# Mutations at the interface between a minibinder and a Marivirga DUF1643 protein

The binder covered a surface of loops and short helical stretches on the DUF1643 domain-containing protein from Marivirga sp. This surface combined a patch rich in threonine and serine, several leucines and a group of lysines. The 76-residue minibinder met it with its second and third helices.

Target sequence: MNWIYHTDSSDKYRYTLGKTGNKTLFCVGVNPSQARPEQYDGTVSSVERIAIHNHFDAWVMINLYPQRATSPTLLHQKIQKKYHEENLEIIENLLEENDPVIWAAWGNLIDSRPYLKHCLSDIFNLSQFHDCQWLSAGNPLKSGHPKHPLYLKKTTELTSFDMEDYMERIIE

Starting binder sequence: MLMTKEEIEALVKKAYNAMPPDLEGVEISPAFGEDLTIQITEIVEEYEDDGEEPDEDELKRYAQKLFSEFKEEQNQ

A model of the two together, with the target as the first chain:
């Protein structure tokens, strides 16, 4: 497998991190942290193990917002439209493959900034133009949000996630 | 839940208060502590779904790792 890795010139924004192959699982988190090619963090390690268990030979991390930060609390208070638009453009290009499969994996921290739900709405709209299948890990959190990958078991099964129903619930 | 919300908040506070002196000179907002409480709560829910008890020492180490990464981001 070869690495896919796309950042801005400052490396403060990471749009993609993954390994290429024949059957790709796209995993959506809130924002990137420190991981880079050959430098896994706990989230990336979990994503890789679960992708393999669910019969994907490739995976790509993408995010609602591309700013590197340890926590969404460190994200800009207001969205930086330039970087959001670049993120969407890169995601749209990734979704041009046949029948993309997307793992919803942002957890409760989507609530950390009001603009994160708007970022998700834009990504969901892109996915509807590309016949994407949405999955999630196990049962939703008590909040109704899909589980984040950290501390999930390697044997976690990814199952169909009803994004239309979910989007209706979180808009309110 | 196997840990109460108050127990999770206390664990996060203990991890925050145990930061190295250098990190204490960098103010960490209460909002960062709340995000970490949210993350730990989520991990505890996964333990509950699996029928397992949470490993509090592991959760404390995770919290301290995030505080250390926060400090490194401030220094860049």
């Amino acid at each position: 497998m070869n690495w896919i890795y796309h950042t801005d010139s400052s490396d403060k924004y990471r749009y993609t991190l993954g390994k290429t192959g024949n059957k790709t699982l796209f995993c959506v988190g809130v924002n990137p942290s420190q991981a880079r090619p050959e430098q896994y963090d706990g989230t990336v390690s979990s994503v890789e193990r679960i992708a393999i268990h669910n019969h994907f030979d490739a995976w790509v991390m993408i995010n609602l917002y591309p700013q590197r930060a340890t926590s969404p609390t460190l994200l800009h208070q207001k969205i930086q439209k330039k970087y959001h638009e670049e993120n969407l453009e890169i995601i749209e290009n990734l979704l041009e493959e046949n029948d993309p499969v997307i793992w919803a994996a942002w957890g409760n921290l989507i609530d950390s900034r009001p603009y994160l739900k708007h970022c998700l709405s834009d990504i969901f709209n892109l996915s509807q133009f590309h016949d994407c299948q949405w999955l999630s890990a196990g049962n939703p959190l008590k909040s109704g949000h899909p589980k984040h990958p950290l501390y999930l078991k390697k044997t976690t099964e990814l199952t169909s996630f009803d994004m239309e129903d979910y989007m209706e619930r979180i808009i309110e | 839940m196997l840990m109460t919300k108050e127990e999770i908040e206390a664990l996060v506070k203990k991890a925050y208060n145990a930061m190295p002196p250098d990190l204490e000179g960098v103010e960490i907002s209460p909002a960062f502590g709340e995000d970490l409480t949210i993350q730990i709560t989520e991990i505890v829910e996964e333990y509950e779904d699996d029928g397992e008890e949470p490993d509090e020492d592991e959760l404390k180490r995770y919290a301290q790792k995030l505080f250390s990464e926060f400090k490194e981001e401030q220094n860049q």

All structures and binding outcomes described here were computed, not measured. Each design was made from, and compared with, the best design so far, and mutations were carried forward only where stated.

## The lysine edge and the threonine patch

The design with alanine in place of Asp50 showed poorer predicted binding. In helix 2, Asp50 had formed a salt bridge with target Lys153. Alanine cannot pair with that charge, which may explain why the binder could no longer be placed reliably.

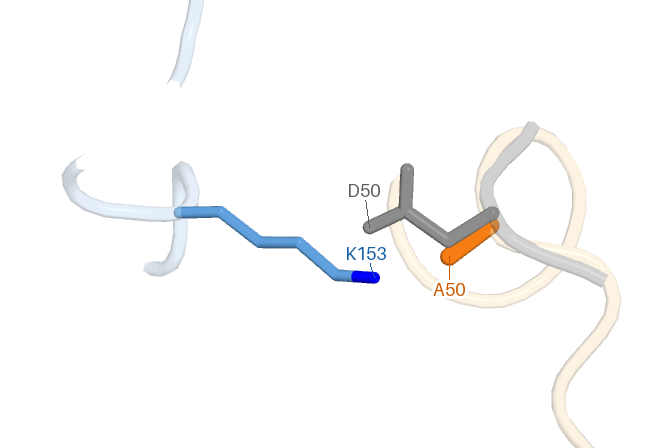
Alanine in place of Asp50 near target Lys153, with the old side chain gray, the new one orange and the target blue. Here and below, any dashes link polar atoms that lie close in one sampled model; the text goes by what most predictions agree on, which may be fewer bonds.

Predicted affinity went up with lysine in place of Leu66, and the mutation was kept. The helix 3 leucine had rested against target Thr70, whereas lysine hydrogen-bonded to its backbone and side chain, probably a better match for this polar loop. Nearby, hydrogen bonds to target Thr70 and Gln34 passed from binder Glu73 to binder Glu69 and Glu72, respectively.

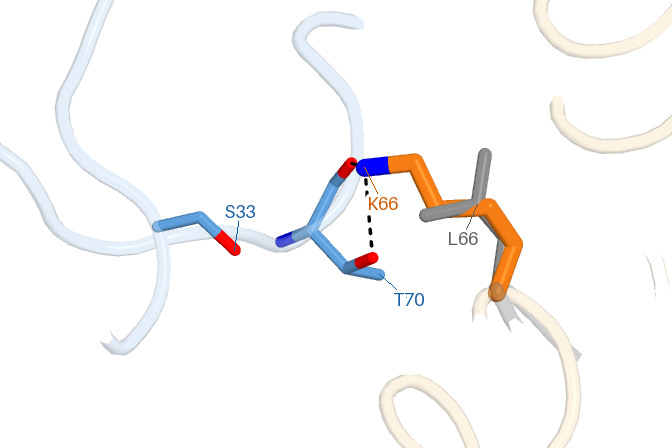
Lysine in place of Leu66, with target Ser33 and Thr70.

For binding to the target, leucine in place of Phe70 was predicted to be beneficial, and it was carried forward. Both side chains reached from helix 3 to target Leu74, so the contacts did not explain the gain.

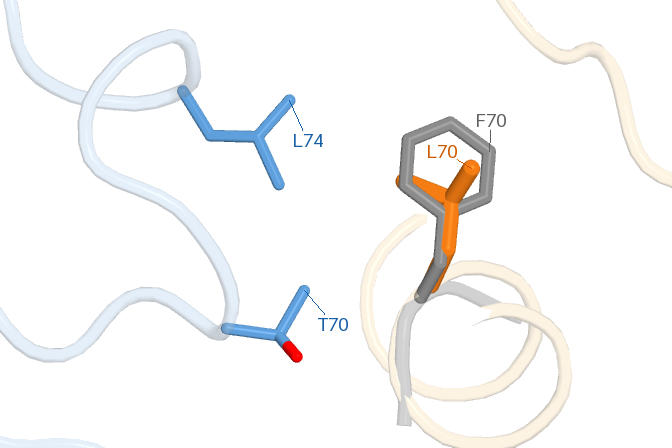
Leucine in place of Phe70, with target Thr70 and Leu74.

## Around target Lys142 and Tyr151

For this binder, asparagine in place of Glu45 greatly hindered predicted binding. In helix 2, Glu45 had lain against target Lys142 and hydrogen-bonded to its backbone. The variant had no dependable placement, perhaps because asparagine was too short to do the same.

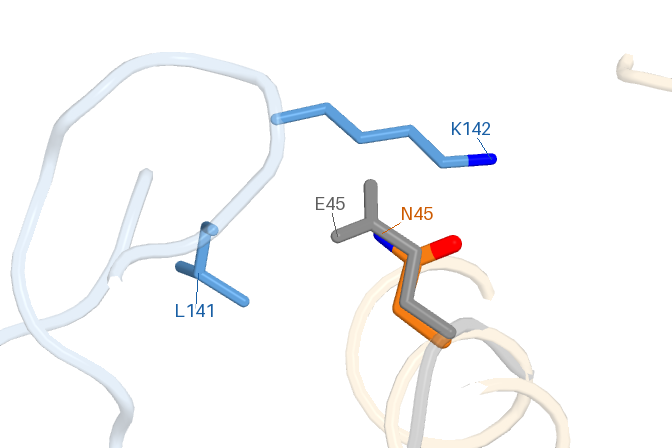
Asparagine in place of Glu45, overlaid on the earlier design's pose, with target Leu141 and Lys142.

As modelled, tyrosine in place of Phe32, glycine in place of Glu45 and arginine in place of Glu58 together made binding much weaker. Tyr32 added a hydrogen bond to target Thr70, but Gly45 made no lasting contact and Arg58 lacked the glutamate's hydrogen bond to target Tyr151. Binder Glu48 also lost its salt bridge to target Lys142. No single mutation could be blamed.

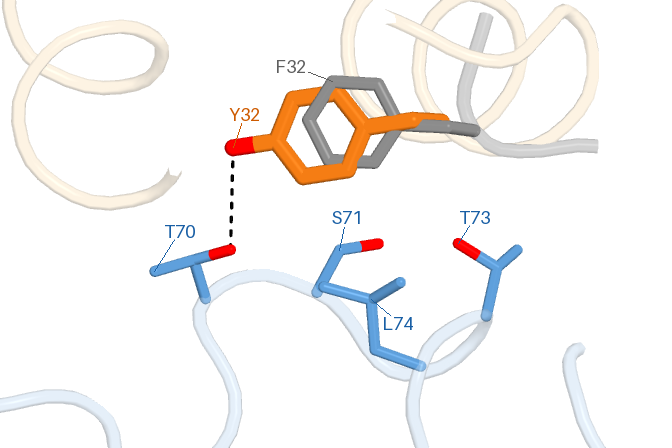
Tyrosine in place of Phe32, with target Thr70, Ser71, Thr73 and Leu74.

The design with phenylalanine in place of Glu58 showed poorer computed binding. This helix 3 position still touched target Tyr151 but no longer hydrogen-bonded to it. That loss may have outweighed polar contacts gained elsewhere with target Asn108 and Lys153.

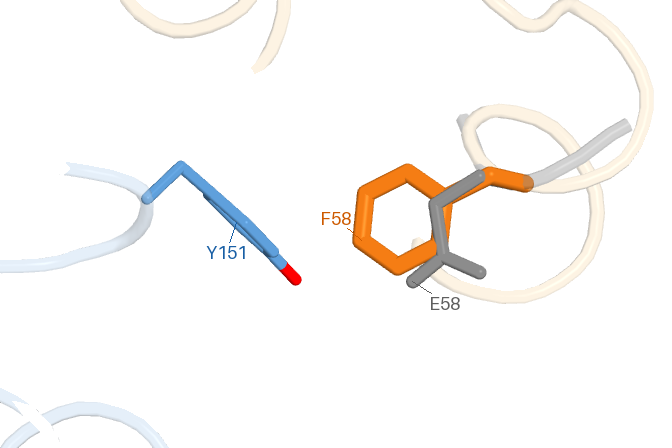
Phenylalanine in place of Glu58, with target Tyr151.

Predicted affinity went down sharply with serine in place of Glu45. No convincing complex emerged. Like asparagine, serine probably lacked the length to lie along target Lys142 and reach its backbone.

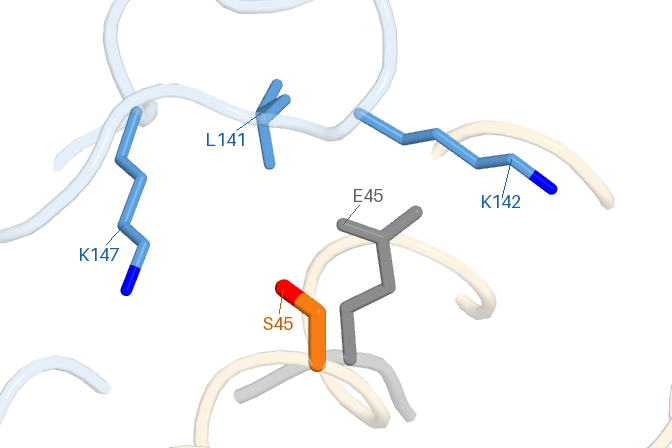
Serine in place of Glu45, with target Leu141, Lys142 and Lys147.

For predicted binding, asparagine in place of Glu46 was roughly neutral, and it was not adopted. This helix 2 position stayed against target Leu152 and traded a salt bridge with target Lys147 for a hydrogen bond to the backbone of target Leu150, apparently an even exchange.

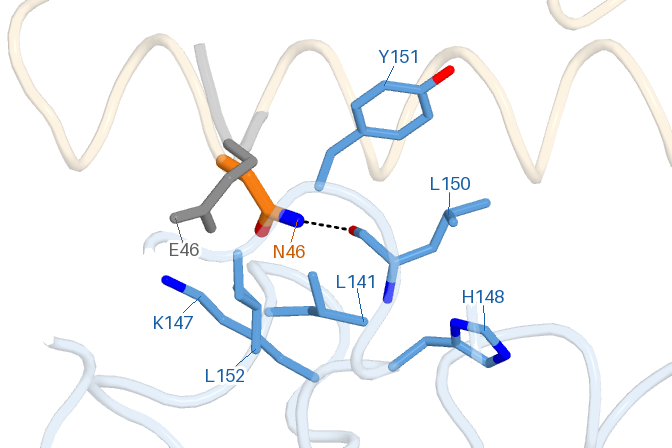
Asparagine in place of Glu46, with target residues including Lys147, Leu150 and Leu152.

Threonine in place of Tyr62 greatly hindered this binder's modelled binding. The helix 3 tyrosine had packed against target Leu150, and without it the binding orientation became uncertain. The small, branched threonine probably could not cover that hydrophobic surface.

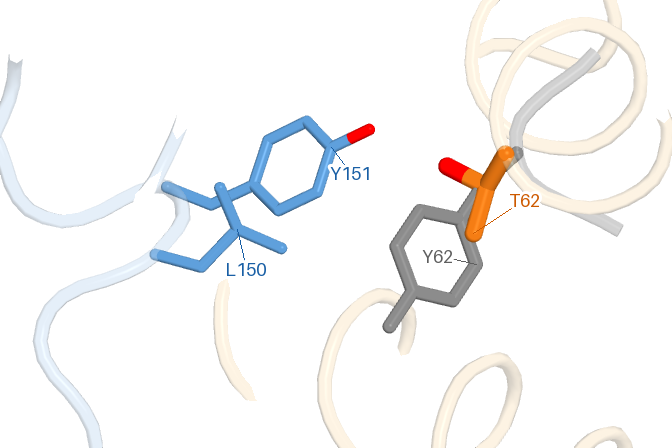
Threonine in place of Tyr62, overlaid on the earlier design's pose, with target Leu150 and Tyr151.

## The face of helix 2 and the end of helix 3

On this prediction, lysine in place of Glu69 would make binding much weaker. Glu69 had touched target Gln34 and hydrogen-bonded to target Thr70. Reversing the charge, close to binder Lys66, may have upset this polar network, and no reliable arrangement was found.

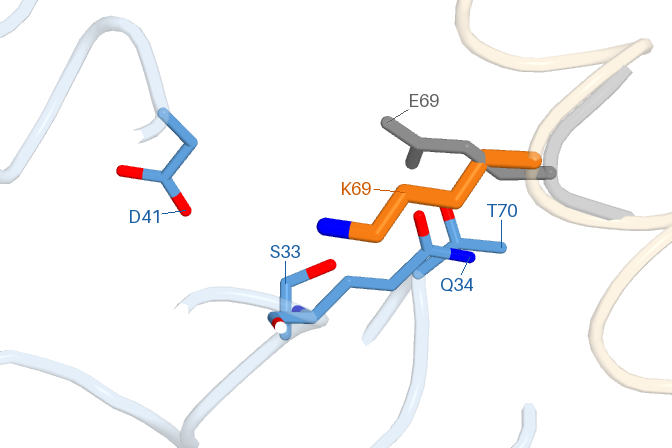
Lysine in place of Glu69, overlaid on the earlier design's pose, with target Ser33, Gln34, Asp41 and Thr70.

The design with asparagine in place of Glu42, tryptophan in place of Glu45 and phenylalanine in place of Glu73 showed far poorer predicted binding. All three glutamates had hydrogen-bonded to the target backbone: Glu42 at Asn108 and His148, Glu45 at Lys142, and Glu73 at Thr70. The variant lacked a well-defined position, and the three effects could not be separated.

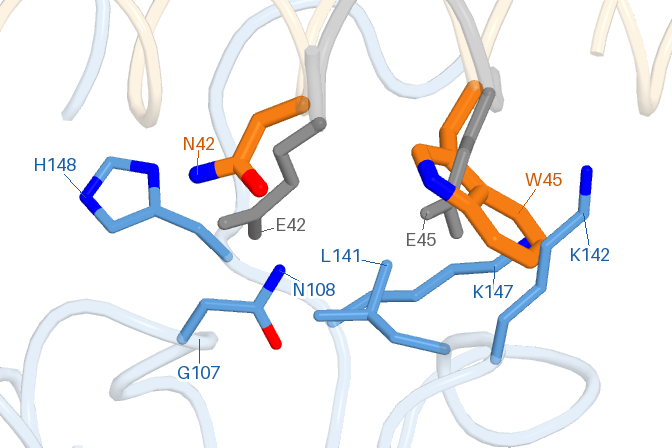
Asparagine in place of Glu42 and tryptophan in place of Glu45, overlaid on the earlier design's pose, near target Asn108, Leu141, Lys142 and His148.

Predicted affinity fell steeply with leucine in place of Asp35. The helix 2 aspartate had hydrogen-bonded to target Ser71, Thr73 and Ser112 and touched target Leu109. Leucine presumably gave up those bonds without enough packing in return, leaving the complex poorly defined.

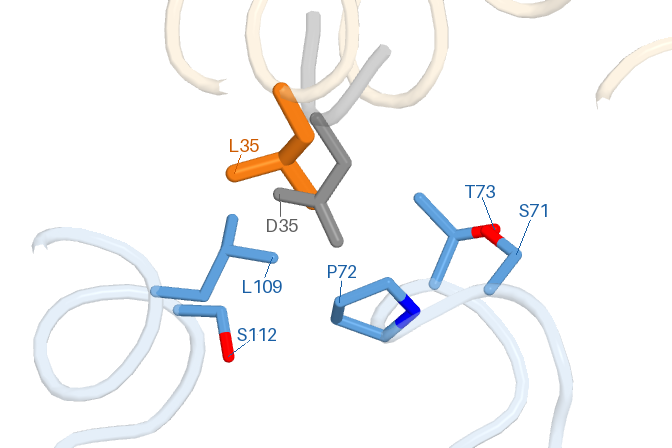
Leucine in place of Asp35, with target Ser71, Pro72, Thr73, Leu109 and Ser112.

For computed binding, combining glutamine in place of Glu45, aspartate in place of Glu48 and phenylalanine in place of Glu73 was highly detrimental. The first two glutamates had held target Lys142, and the third target Ala69 and Thr70. Disturbing both ends of the interface may explain why no trustworthy placement remained.

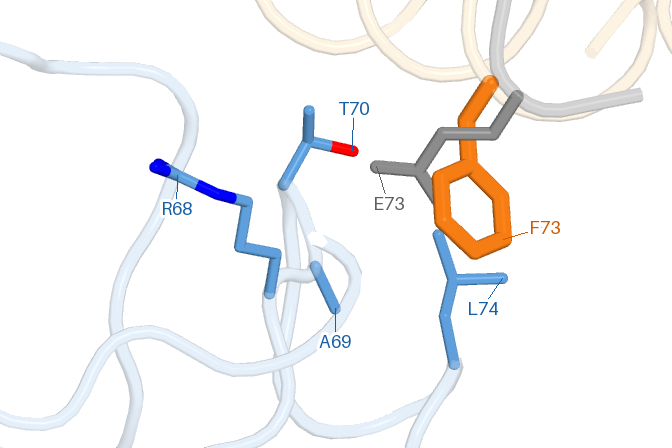
Phenylalanine in place of Glu73, with target Arg68, Ala69, Thr70 and Leu74.

For this binder, phenylalanine in place of Asp35, arginine in place of Gln39 and asparagine in place of Glu46 together helped predicted binding, and all three were kept. Phe35 gave up the aspartate's hydrogen bonds and lay across target Ser71, Pro72, Thr73 and Leu109. Arg39 retained the glutamine's contact with target Leu109 and extended to His148 and Leu150, while Asn46 again bonded to the target's Leu150 backbone. Broader packing may have offset lost contacts with target Thr70 and Leu74, although no mutation could be credited individually.

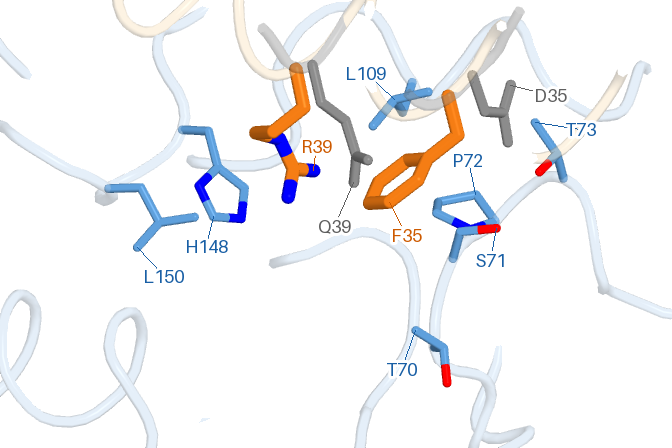
Phenylalanine in place of Asp35 and arginine in place of Gln39, with target residues including Pro72, Leu109, His148 and Leu150.

On this prediction, alanine in place of Glu69 would make binding little different, and it was not retained. Alanine only grazed target Gln34 and Thr70. In the best design so far, Glu69 had already lost its hydrogen bond to Thr70 and bonded to Gln34 through its own backbone, so its side chain probably contributed little.

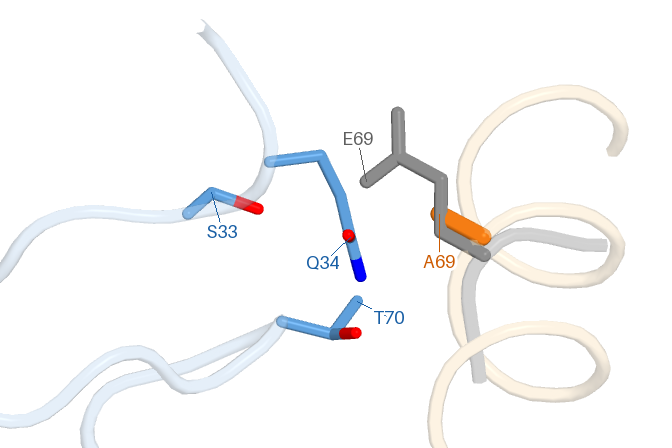
Alanine in place of Glu69, with target Ser33, Gln34 and Thr70.

The design with isoleucine in place of Phe35, threonine in place of Glu48 and lysine in place of Glu69 showed far poorer modelled binding. Ile35 missed target Ser71, Thr48 lost the salt bridge to target Lys142, and binder Phe32 left target Thr70 and Leu74. Lys69 hydrogen-bonded to target Gln34, apparently too little compensation for the combined losses.

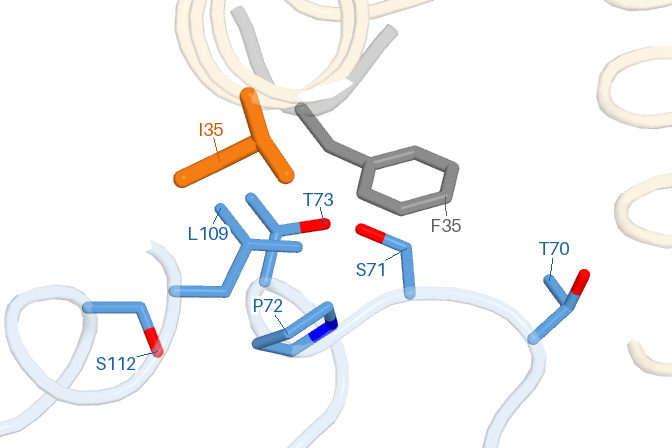
Isoleucine in place of Phe35, with target residues including Ser71, Pro72, Thr73 and Leu109.

Predicted affinity went down with tyrosine in place of Phe35, glutamine in place of Glu45 and alanine in place of Leu70. Tyr35 gained a hydrogen bond to the backbone of target Thr70 but lost contact with target Thr73. Gln45 bonded to the target backbone at Pro140 and Lys142, while binder Glu48 lost its salt bridge. Binder position 70 made only marginal contact before and after. Any of the three mutations could have contributed.

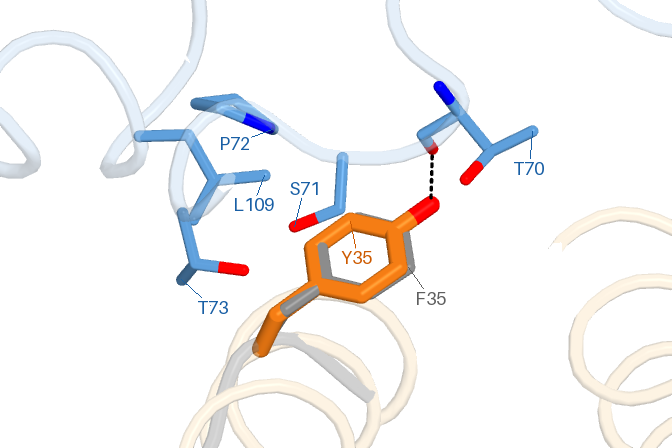
Tyrosine in place of Phe35, with target Thr70, Ser71, Pro72, Thr73 and Leu109.

For binding to the target, glutamine in place of Asn75 was predicted to be about neutral, and it was not kept. Neither amide made persistent target contact from the end of helix 3.

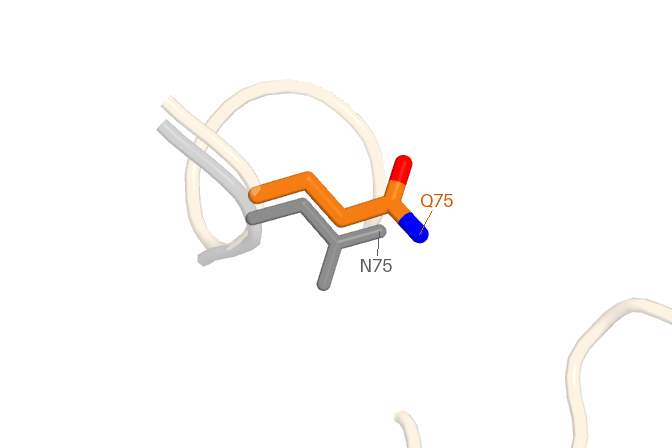
Glutamine in place of Asn75, with no target residue close enough to draw.

## The interface as a whole

The best design overall carried Phe35, Arg39, Asn46, Lys66 and Leu70. Its predicted binding was far better than that of the starting design, and its interface was modelled with confidence.

Final binder sequence: MLMTKEEIEALVKKAYNAMPPDLEGVEISPAFGEFLTIRITEIVENYEDDGEEPDEDELKRYAQKKFSELKEEQNQ

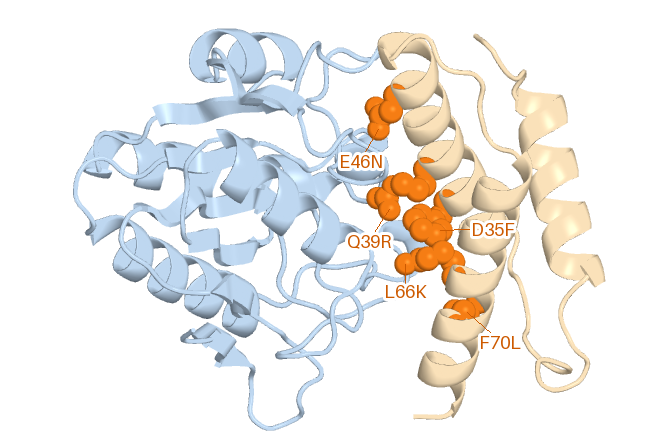
The final complex, with the target pale blue, the binder pale orange and side chains that differ from the start as orange spheres.

On binder helix 2, the predictions favored Phe35 and Arg39 in combination, covering the target from Pro72 through Leu109 to Leu150. They also favored long glutamates at positions 45 and 48 against target Lys142, and aspartate at 50 beside target Lys153. Position 46 accepted glutamate or asparagine. On helix 3, they favored glutamate at 58, tyrosine at 62 against target Leu150, lysine at 66 bonding to target Thr70, and leucine over phenylalanine at 70.

The predictions argued against short side chains at binder position 45, alanine at 50, phenylalanine at 58 and threonine at 62. Leucine at 35 and lysine at 69 were also disfavored, although alanine at 69 was tolerated in the final design.